# Shaping an antibody against YtxJ

Our target is YtxJ, a redox-active protein of the bacillithiol system from Bacteroidota, possibly just one domain of it.

Target sequence: MGLFDKMFSSEKKQEKEEKSVTPWIDLNSMAQLDQLEERSKERTVAILKHSTTCGISRMVLKMFESDYNLDENEPIDLYFLDLRAHRDISNAIAERLRVKHESPQLIVLKNGEVVHHSSHQAISADKLKELI

The site mixes helices and loops, taking in the stretch from Ser51 to Lys62, the region around Arg87, and the loops carrying His101 and His120.

We begin with this antibody Fv, numbered sequentially along each chain: VH: DVQLQESGPSLVKPSQTLSLTCSVTGDSIEYDEWSWIRKFPGNRLEYMGFVFDSESVLYNPSLKSRISITRDTSKNQYYLDLNSVTTEDTATYYCANDGLEYWGQGTLVTVSA VL: DIVLTQSPATLSVTPGNSVSLSCRASQSVDDDLHWYQQKSHESPRLLIKYVSELESGIPSRFSGSGSGTDFTLSINSVETEDFGMYFCQQENGFPFTFGGGTKLEIK

Predicted starting complex, target first:
Amino acid sequence: MGLFDKMFSSEKKQEKEEKSVTPWIDLNSMAQLDQLEERSKERTVAILKHSTTCGISRMVLKMFESDYNLDENEPIDLYFLDLRAHRDISNAIAERLRVKHESPQLIVLKNGEVVHHSSHQAISADKLKELI
Amino acid sequence: DVQLQESGPSLVKPSQTLSLTCSVTGDSIEYDEWSWIRKFPGNRLEYMGFVFDSESVLYNPSLKSRISITRDTSKNQYYLDLNSVTTEDTATYYCANDGLEYWGQGTLVTVSA
Amino acid sequence: DIVLTQSPATLSVTPGNSVSLSCRASQSVDDDLHWYQQKSHESPRLLIKYVSELESGIPSRFSGSGSGTDFTLSINSVETEDFGMYFCQQENGFPFTFGGGTKLEIK
Repeated sequence: MGLFDKMFSSEKKQEKEEKSVTPWIDLNSMAQLDQLEERSKERTVAILKHSTTCGISRMVLKMFESDYNLDENEPIDLYFLDLRAHRDISNAIAERLRVKHESPQLIVLKNGEVVHHSSHQAISADKLKELI
Repeated sequence: DVQLQESGPSLVKPSQTLSLTCSVTGDSIEYDEWSWIRKFPGNRLEYMGFVFDSESVLYNPSLKSRISITRDTSKNQYYLDLNSVTTEDTATYYCANDGLEYWGQGTLVTVSA
Repeated sequence: DIVLTQSPATLSVTPGNSVSLSCRASQSVDDDLHWYQQKSHESPRLLIKYVSELESGIPSRFSGSGSGTDFTLSINSVETEDFGMYFCQQENGFPFTFGGGTKLEIK
């Protein structure tokens, strides 16, 4: 056993390194939303719709962030939408993408088309790896 | 400003369906999630479930297929139906928003032959 | 289900003294731990969200601390209006669960 302190420090370091930083892009304007279809022609676009006061939405967000394991170089833009602050954007997403509104909800676009949507406890960061 | 009020019967017979209404004033229920909680004799609280703003639901597994939570945005109300009740369902029933910041006053429902 | 164990079950205190109420979780709930007060013939009242975030309108003599599995609600200089039941609640895993409560009563 090397140094017990070194082994303990290595375990703490490994634990922190396993917590990946989720590269959220705040979706907070209609102008950003207008750009997402074109953006999706070159990159996968994912939108997580989150309710800041909902316990289930918070639980889902935490699990998503914990399981997120894509490299920064992957061709994905990951958007975060605060539903309570941006009802107009949320309504526009449902209307334009023709996906029934749910909260929380993950929507994934490629080439201007919705290729995946899931809600509530079905939301999984592992799904993003399948859709790149 | 937000106020919630439970209404419904105070006495239900075993095997019947317990049906309660939560009336919400001061905000629209369309854009939030709404919960039912109950408190048994002996001060045990149980989170029963809630309805999402999409009208999807999430229920405590302990209640399985006995529970139904629905809403009517035109009346600004949401509802609890609990089927096949027994005396063990005797409790004070509360409606609340999903953050549990606003609670109704509670309604005691007794299940008795 | 995540079990929350509150202790003591009953706490007798003279107004003006300070108290601490314990809540322990059967597994980590991170900081998703909230505290409620319920007085006789009233509905529950949210006091503290996320361990230590005091709700608007709640007196500053209330405070919370802890993390993971071990949490404390503290009341500095208990007043007569503070007597009643206190519950902790977790929102880390569904179903969300409550502790069994601590009754705070006059000594």

Nothing here is measured in a lab: every structure and every outcome is a computed prediction. Each variant is built on, and compared with, the best design so far, which we call the template.

## Heavy-chain Asp53 to asparagine

Asparagine in place of heavy-chain Asp53, in CDR-H2, is predicted to be harmless. The neutral amide keeps the hydrogen bond to target His101 and adds packing there, while heavy-chain Ser54 and Ser56 lose their bonds to target Glu102. The charge appears dispensable, but the template stays.

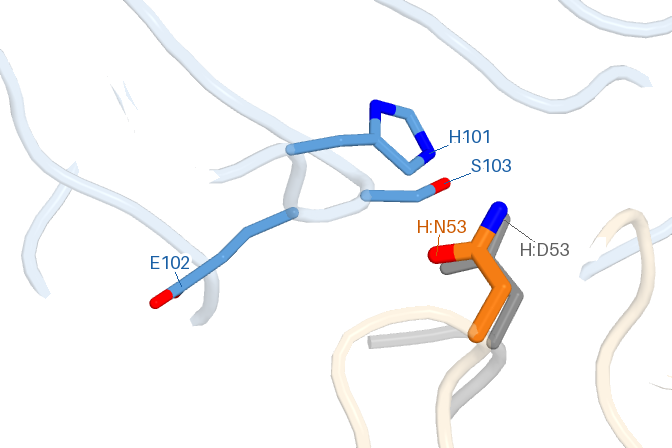
Heavy-chain Asp53 to asparagine beside His101, Glu102 and Ser103, with the old side chain gray, the new orange and target residues blue. The close-ups each come from a single predicted structure, whose polar contacts are dashed; the discussion ignores those that don't recur across predictions.

## Heavy-chain Glu33 to histidine, Phe52 to arginine

Histidine in place of heavy-chain Glu33, with arginine in place of Phe52, is expected to reduce affinity. In the template, Glu33 forms a salt bridge with target Arg84, and Phe52 rests against target Ile56, Ser103 and His120. The variant yields no reliable binding arrangement, so we cannot assign blame.

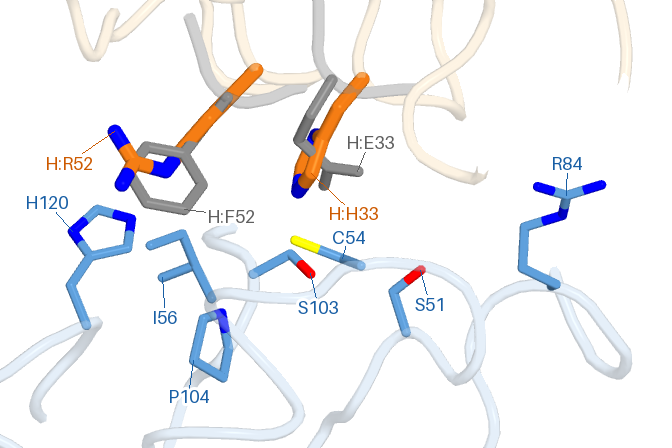
Heavy-chain Glu33 to histidine and Phe52 to arginine, near target Cys54, Ile56, Arg84 and His120.

## Heavy-chain Asp53 to glutamate, Leu58 to histidine

With glutamate in place of heavy-chain Asp53 and histidine in place of Leu58, the predicted effect is negative. One mutation lengthens the partner of target His101; the other makes a greasy neighbor of target Ile56 more polar. Either could matter, but the complex is too uncertain to show new contacts.

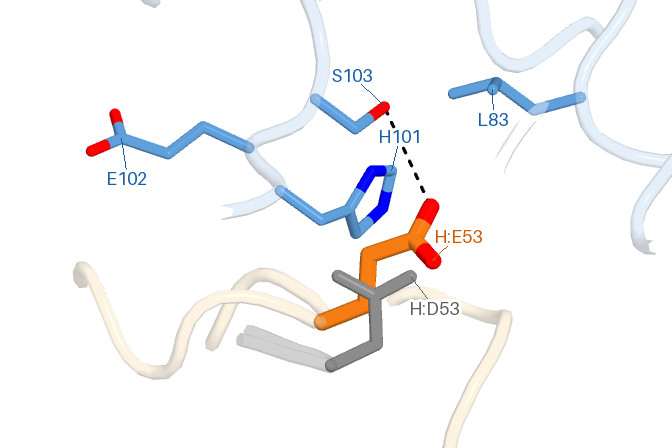
Heavy-chain Asp53 to glutamate, near target His101, Glu102 and Ser103.

## Heavy-chain Glu33 to isoleucine, Ser56 to alanine

Isoleucine in place of heavy-chain Glu33, plus alanine in place of Ser56, leaves predicted affinity about unchanged. Ile33 trades the salt bridge for packing on target Ile56, and Ala56 cannot hydrogen-bond to target Glu102. The antibody shifts, and heavy-chain Glu101 takes up target Arg84, perhaps compensating. We keep the template.

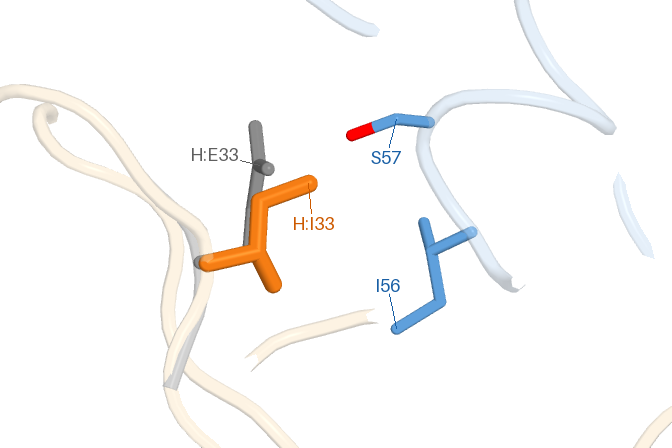
Heavy-chain Glu33 to isoleucine near target Ile56 and Ser57, with the old binder overlaid on the new pose.

## Heavy-chain Tyr31 to tryptophan, Asp53 to asparagine

A variant with tryptophan in place of heavy-chain Tyr31 and asparagine in place of Asp53 outperforms the template in silico, and replaces it. In CDR-H1, tyrosine lies against target Arg87, whereas the broader indole also covers Ser90 and Asn91. As the antibody repositions, Asn53 keeps its bond to target His101 and adds one to the Ser103 backbone. Since asparagine alone is neutral, tryptophan probably drives the gain, though they may cooperate.

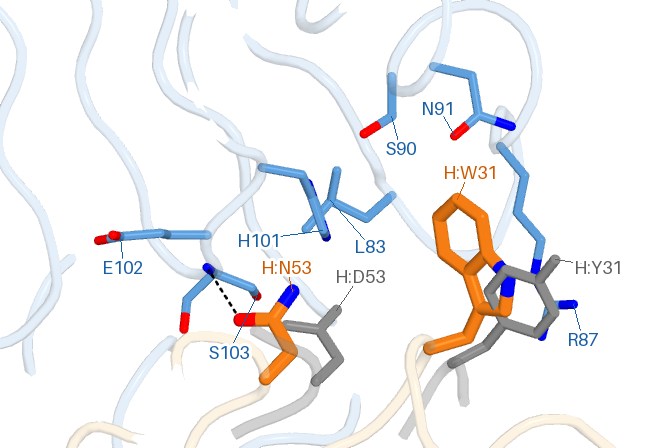
Heavy-chain Tyr31 to tryptophan and Asp53 to asparagine, with target Arg87, Ser90, Asn91, His101 and Ser103.

## Heavy-chain Phe50 to tyrosine, Phe52 to leucine

Tyrosine in place of heavy-chain Phe50, together with leucine in place of Phe52, is computed to be unfavorable. Tyr50 still meets target Ile56, but Leu52 leaves it, touching Ser103 and His120. Heavy-chain Asn53 also lets go of target His101. Spanning Ile56 and His120 may take a ring at position 52, although the mutations are not separated.

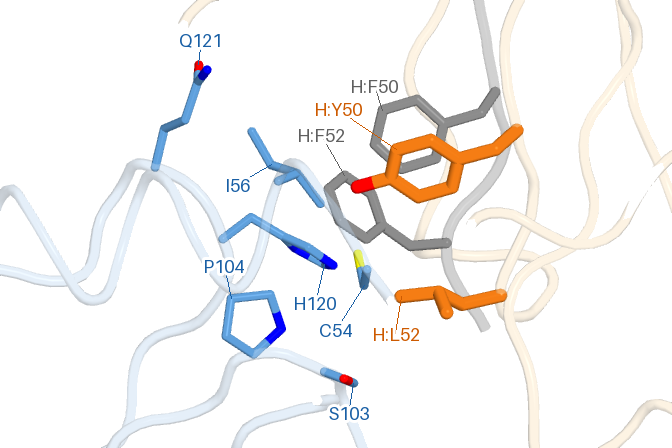
Heavy-chain Phe50 to tyrosine and Phe52 to leucine, near target Ile56, Ser103 and His120.

## Light-chain Glu91 to serine

Serine in place of light-chain Glu91, in CDR-L3, is expected to enhance affinity and joins the template. Glutamate only grazes target Gly55 and Met59, and serine only grazes Cys54 and Met59, so direct contacts explain little. Plausibly, it helps to remove a bulky charge with no target partner. Elsewhere, some contacts disappear, while heavy-chain Glu33 gains a hydrogen bond to target Ser57 and heavy-chain Phe52 reaches target Pro104.

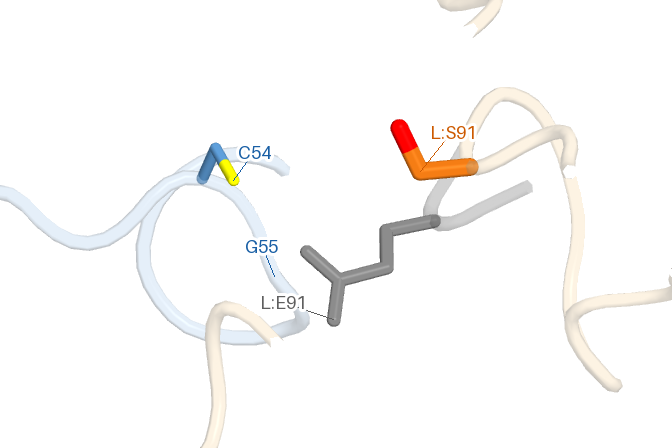
Light-chain Glu91 to serine, beside target Cys54 and Gly55.

## Heavy-chain Ser54 to threonine, light-chain Ser91 to threonine

Threonine in place of both heavy-chain Ser54 and light-chain Ser91 makes little difference in silico. Thr54 preserves the hydrogen bond to target His120 and the packing on Glu102, while Thr91 remains at the edge of contact. Both positions seem to accept an extra methyl group, and the template stands.

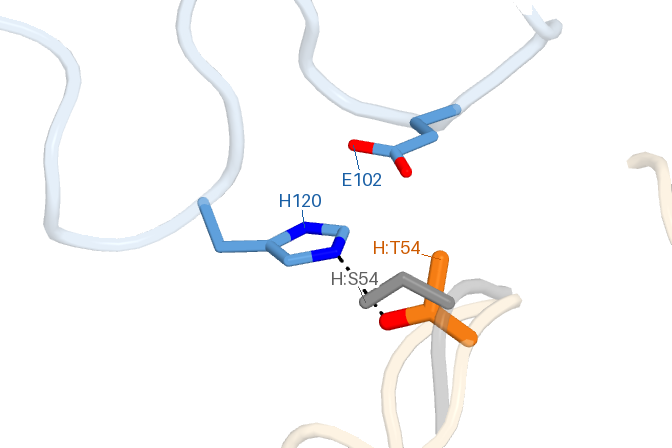
Heavy-chain Ser54 to threonine, with target Glu102 and His120.

## Heavy-chain Asn53 to proline

Proline in place of heavy-chain Asn53 is predicted to be harmful. Packing moves from target Glu102 to His101 and Ser103. Meanwhile heavy-chain Trp31, Glu33 and Phe52 lose touch with target Ser90, Ser57 and Pro104, respectively. Proline's rigid backbone may reshape the loop at its neighbors' expense.

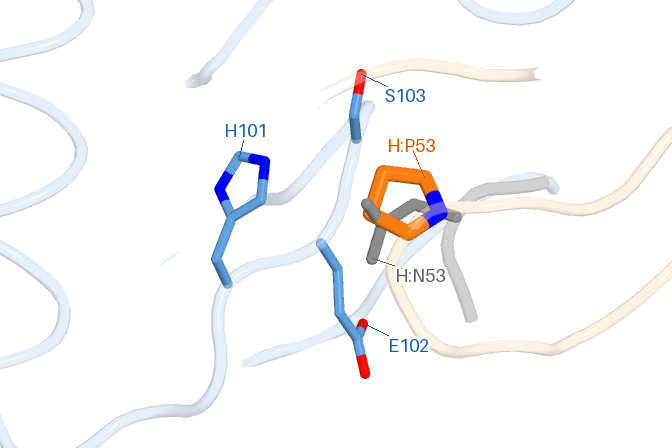
Heavy-chain Asn53 to proline, beside target His101, Glu102 and Ser103.

## Heavy-chain Phe50 to threonine

With threonine in place of heavy-chain Phe50, the variant underperforms in silico. The smaller side chain still touches target Ile56, so that contact does not explain the result. The cost may be indirect: heavy-chain Glu33 loses its bonds to target Ser57 and Ser103, and new light-chain salt bridges to target Arg58 do not compensate.

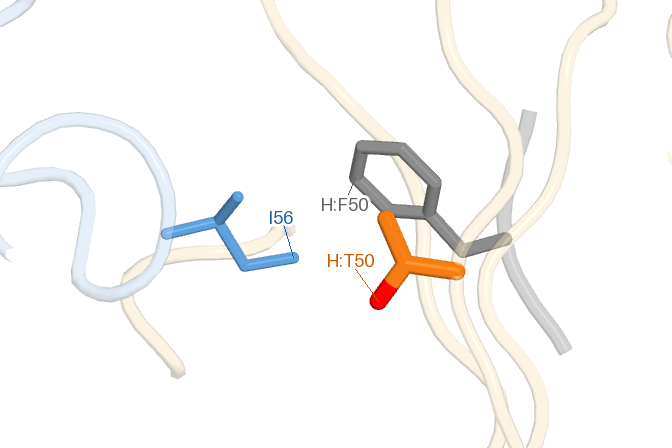
Heavy-chain Phe50 to threonine, next to target Ile56.

## Heavy-chain Glu33 to serine, light-chain Tyr50 to histidine

For serine in place of heavy-chain Glu33 and histidine in place of light-chain Tyr50, the predicted effect is neutral. The short serine gives up hydrogen bonds to target Ser51, Ser57 and Ser103. In CDR-L2, histidine drops tyrosine's bond to the target Cys54 backbone, but still packs on that residue and bonds to Arg58. Losses and gains may cancel, and neither mutation is kept.

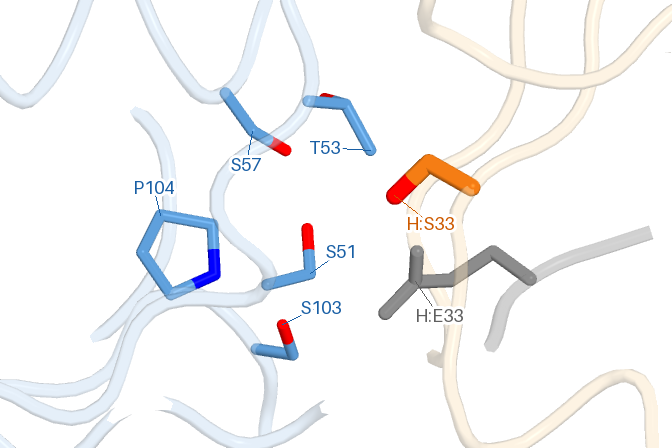
Heavy-chain Glu33 to serine, with target Ser51, Ser57 and Ser103.

## Heavy-chain Asp27 to proline, Ser56 to phenylalanine

Proline in place of heavy-chain Asp27, paired with phenylalanine in place of Ser56, is expected to reduce affinity. Proline forfeits a salt bridge to target Arg87. Phenylalanine presses on target His120, which serine only brushes, but the antibody moves, bringing heavy-chain Glu55 near the like-charged target Glu102. The lost charge pair, the added bulk or both could be responsible.

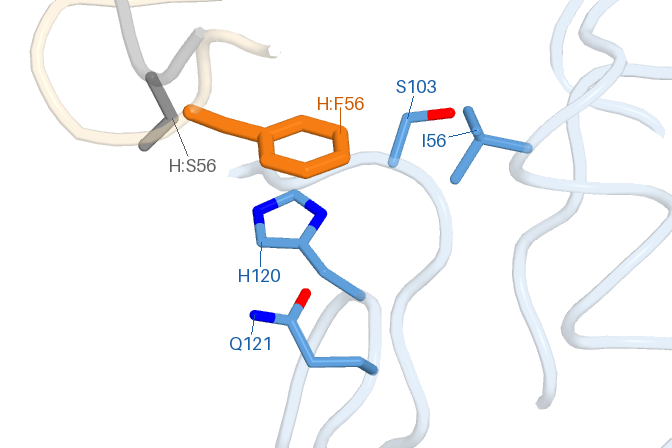
Heavy-chain Ser56 to phenylalanine near target His120 and Gln121, with the old binder overlaid on the new pose.

## Heavy-chain Ser54 to isoleucine

Isoleucine in place of heavy-chain Ser54 is computed to be unfavorable. Serine lies against target Glu102 and hydrogen-bonds to His120; isoleucine holds no lasting contact, and heavy-chain Glu33 loses bonds too. Because threonine, also branched, is tolerated here, the missing hydroxyl or greater size is the likely problem.

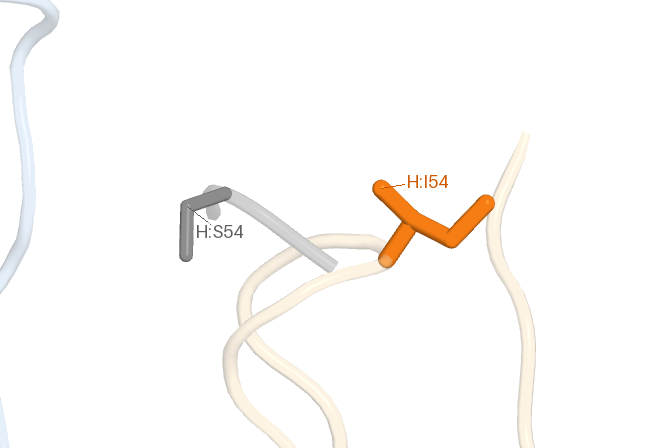
Heavy-chain Ser54 to isoleucine, with the old binder overlaid on the new pose and no target residue near enough to draw.

## Heavy-chain Phe50 to asparagine, light-chain Tyr50 to leucine

Asparagine in place of heavy-chain Phe50, with leucine in place of light-chain Tyr50, is predicted to be helpful, and both enter the template. Asn50 stays against target Ile56. Leu50 surrenders the backbone bond to target Cys54 but packs on both Cys54 and Arg58, whose long aliphatic stem suits leucine. Light-chain Asp30 and Asp31 gain salt bridges to target Lys62 and Arg58, respectively. Neither mutation is tested alone, so the credit belongs to the pair.

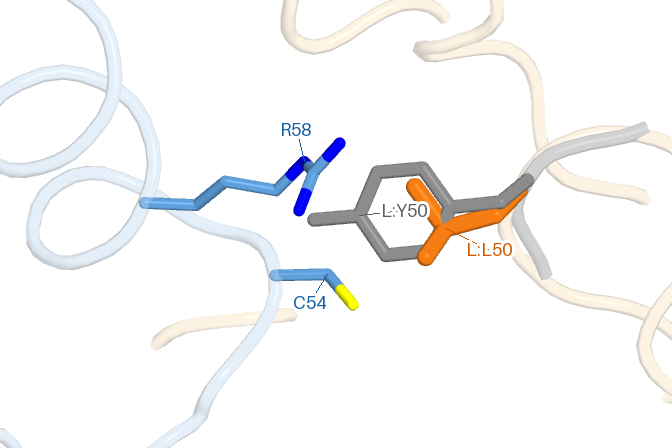
Light-chain Tyr50 to leucine beside target Cys54 and Arg58, with the old binder overlaid on the new pose.

## What YtxJ wants from a binder

That variant is the best overall, with a confidently modelled interface, and it far outperforms the starting antibody in silico. It carries heavy-chain Trp31, Asn50 and Asn53, and light-chain Leu50 and Ser91.

Final sequence: VH: DVQLQESGPSLVKPSQTLSLTCSVTGDSIEWDEWSWIRKFPGNRLEYMGNVFNSESVLYNPSLKSRISITRDTSKNQYYLDLNSVTTEDTATYYCANDGLEYWGQGTLVTVSA VL: DIVLTQSPATLSVTPGNSVSLSCRASQSVDDDLHWYQQKSHESPRLLIKLVSELESGIPSRFSGSGSGTDFTLSINSVETEDFGMYFCQQSNGFPFTFGGGTKLEIK

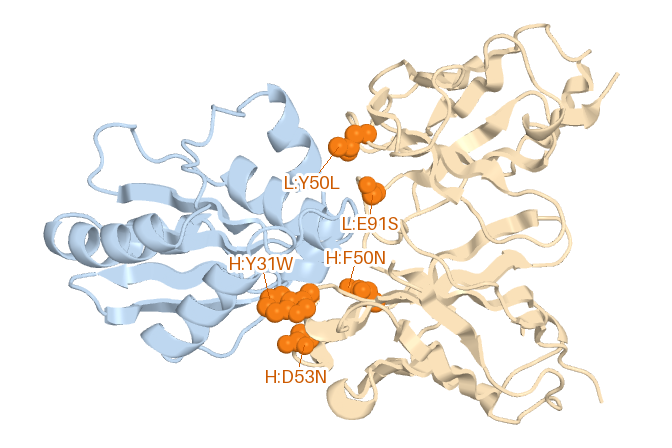
The final complex, with the target pale blue, the binder pale orange and the mutated side chains as orange spheres.

The predictions favor a mostly hydrophobic cradle for target Ile56, built from heavy-chain Phe52 and Leu58 and light-chain Phe94 and Phe96. They also favor a broad aromatic at heavy-chain 31, across target Arg87, Ser90 and Asn91. Heavy-chain 54 and light-chain 91 suit small hydroxyl side chains, and heavy-chain 53 accepts a neutral amide. Asparagine at heavy-chain 50 and leucine at light-chain 50 are supported as a pair.

In the final model, acids meet the target's positive charges: heavy-chain Asp27 and Glu101 pair with Arg87 and Arg84, and light-chain Asp30, Asp31 and Asp32 with Arg58 and Lys62. Heavy-chain Asp98, never varied, bonds to the target's Thr53 to Ser57 stretch, as does Glu33, which appears replaceable in some combinations.

The predictions argue against glutamate at light-chain 91 and, in the heavy chain, against threonine at 50, proline at 53, isoleucine at 54 and, more tentatively, giving up the ring at 52. They also caution against adding salt bridges on the light-chain side at the cost of the heavy chain's hydrogen bonds to target Ser57 and Ser103.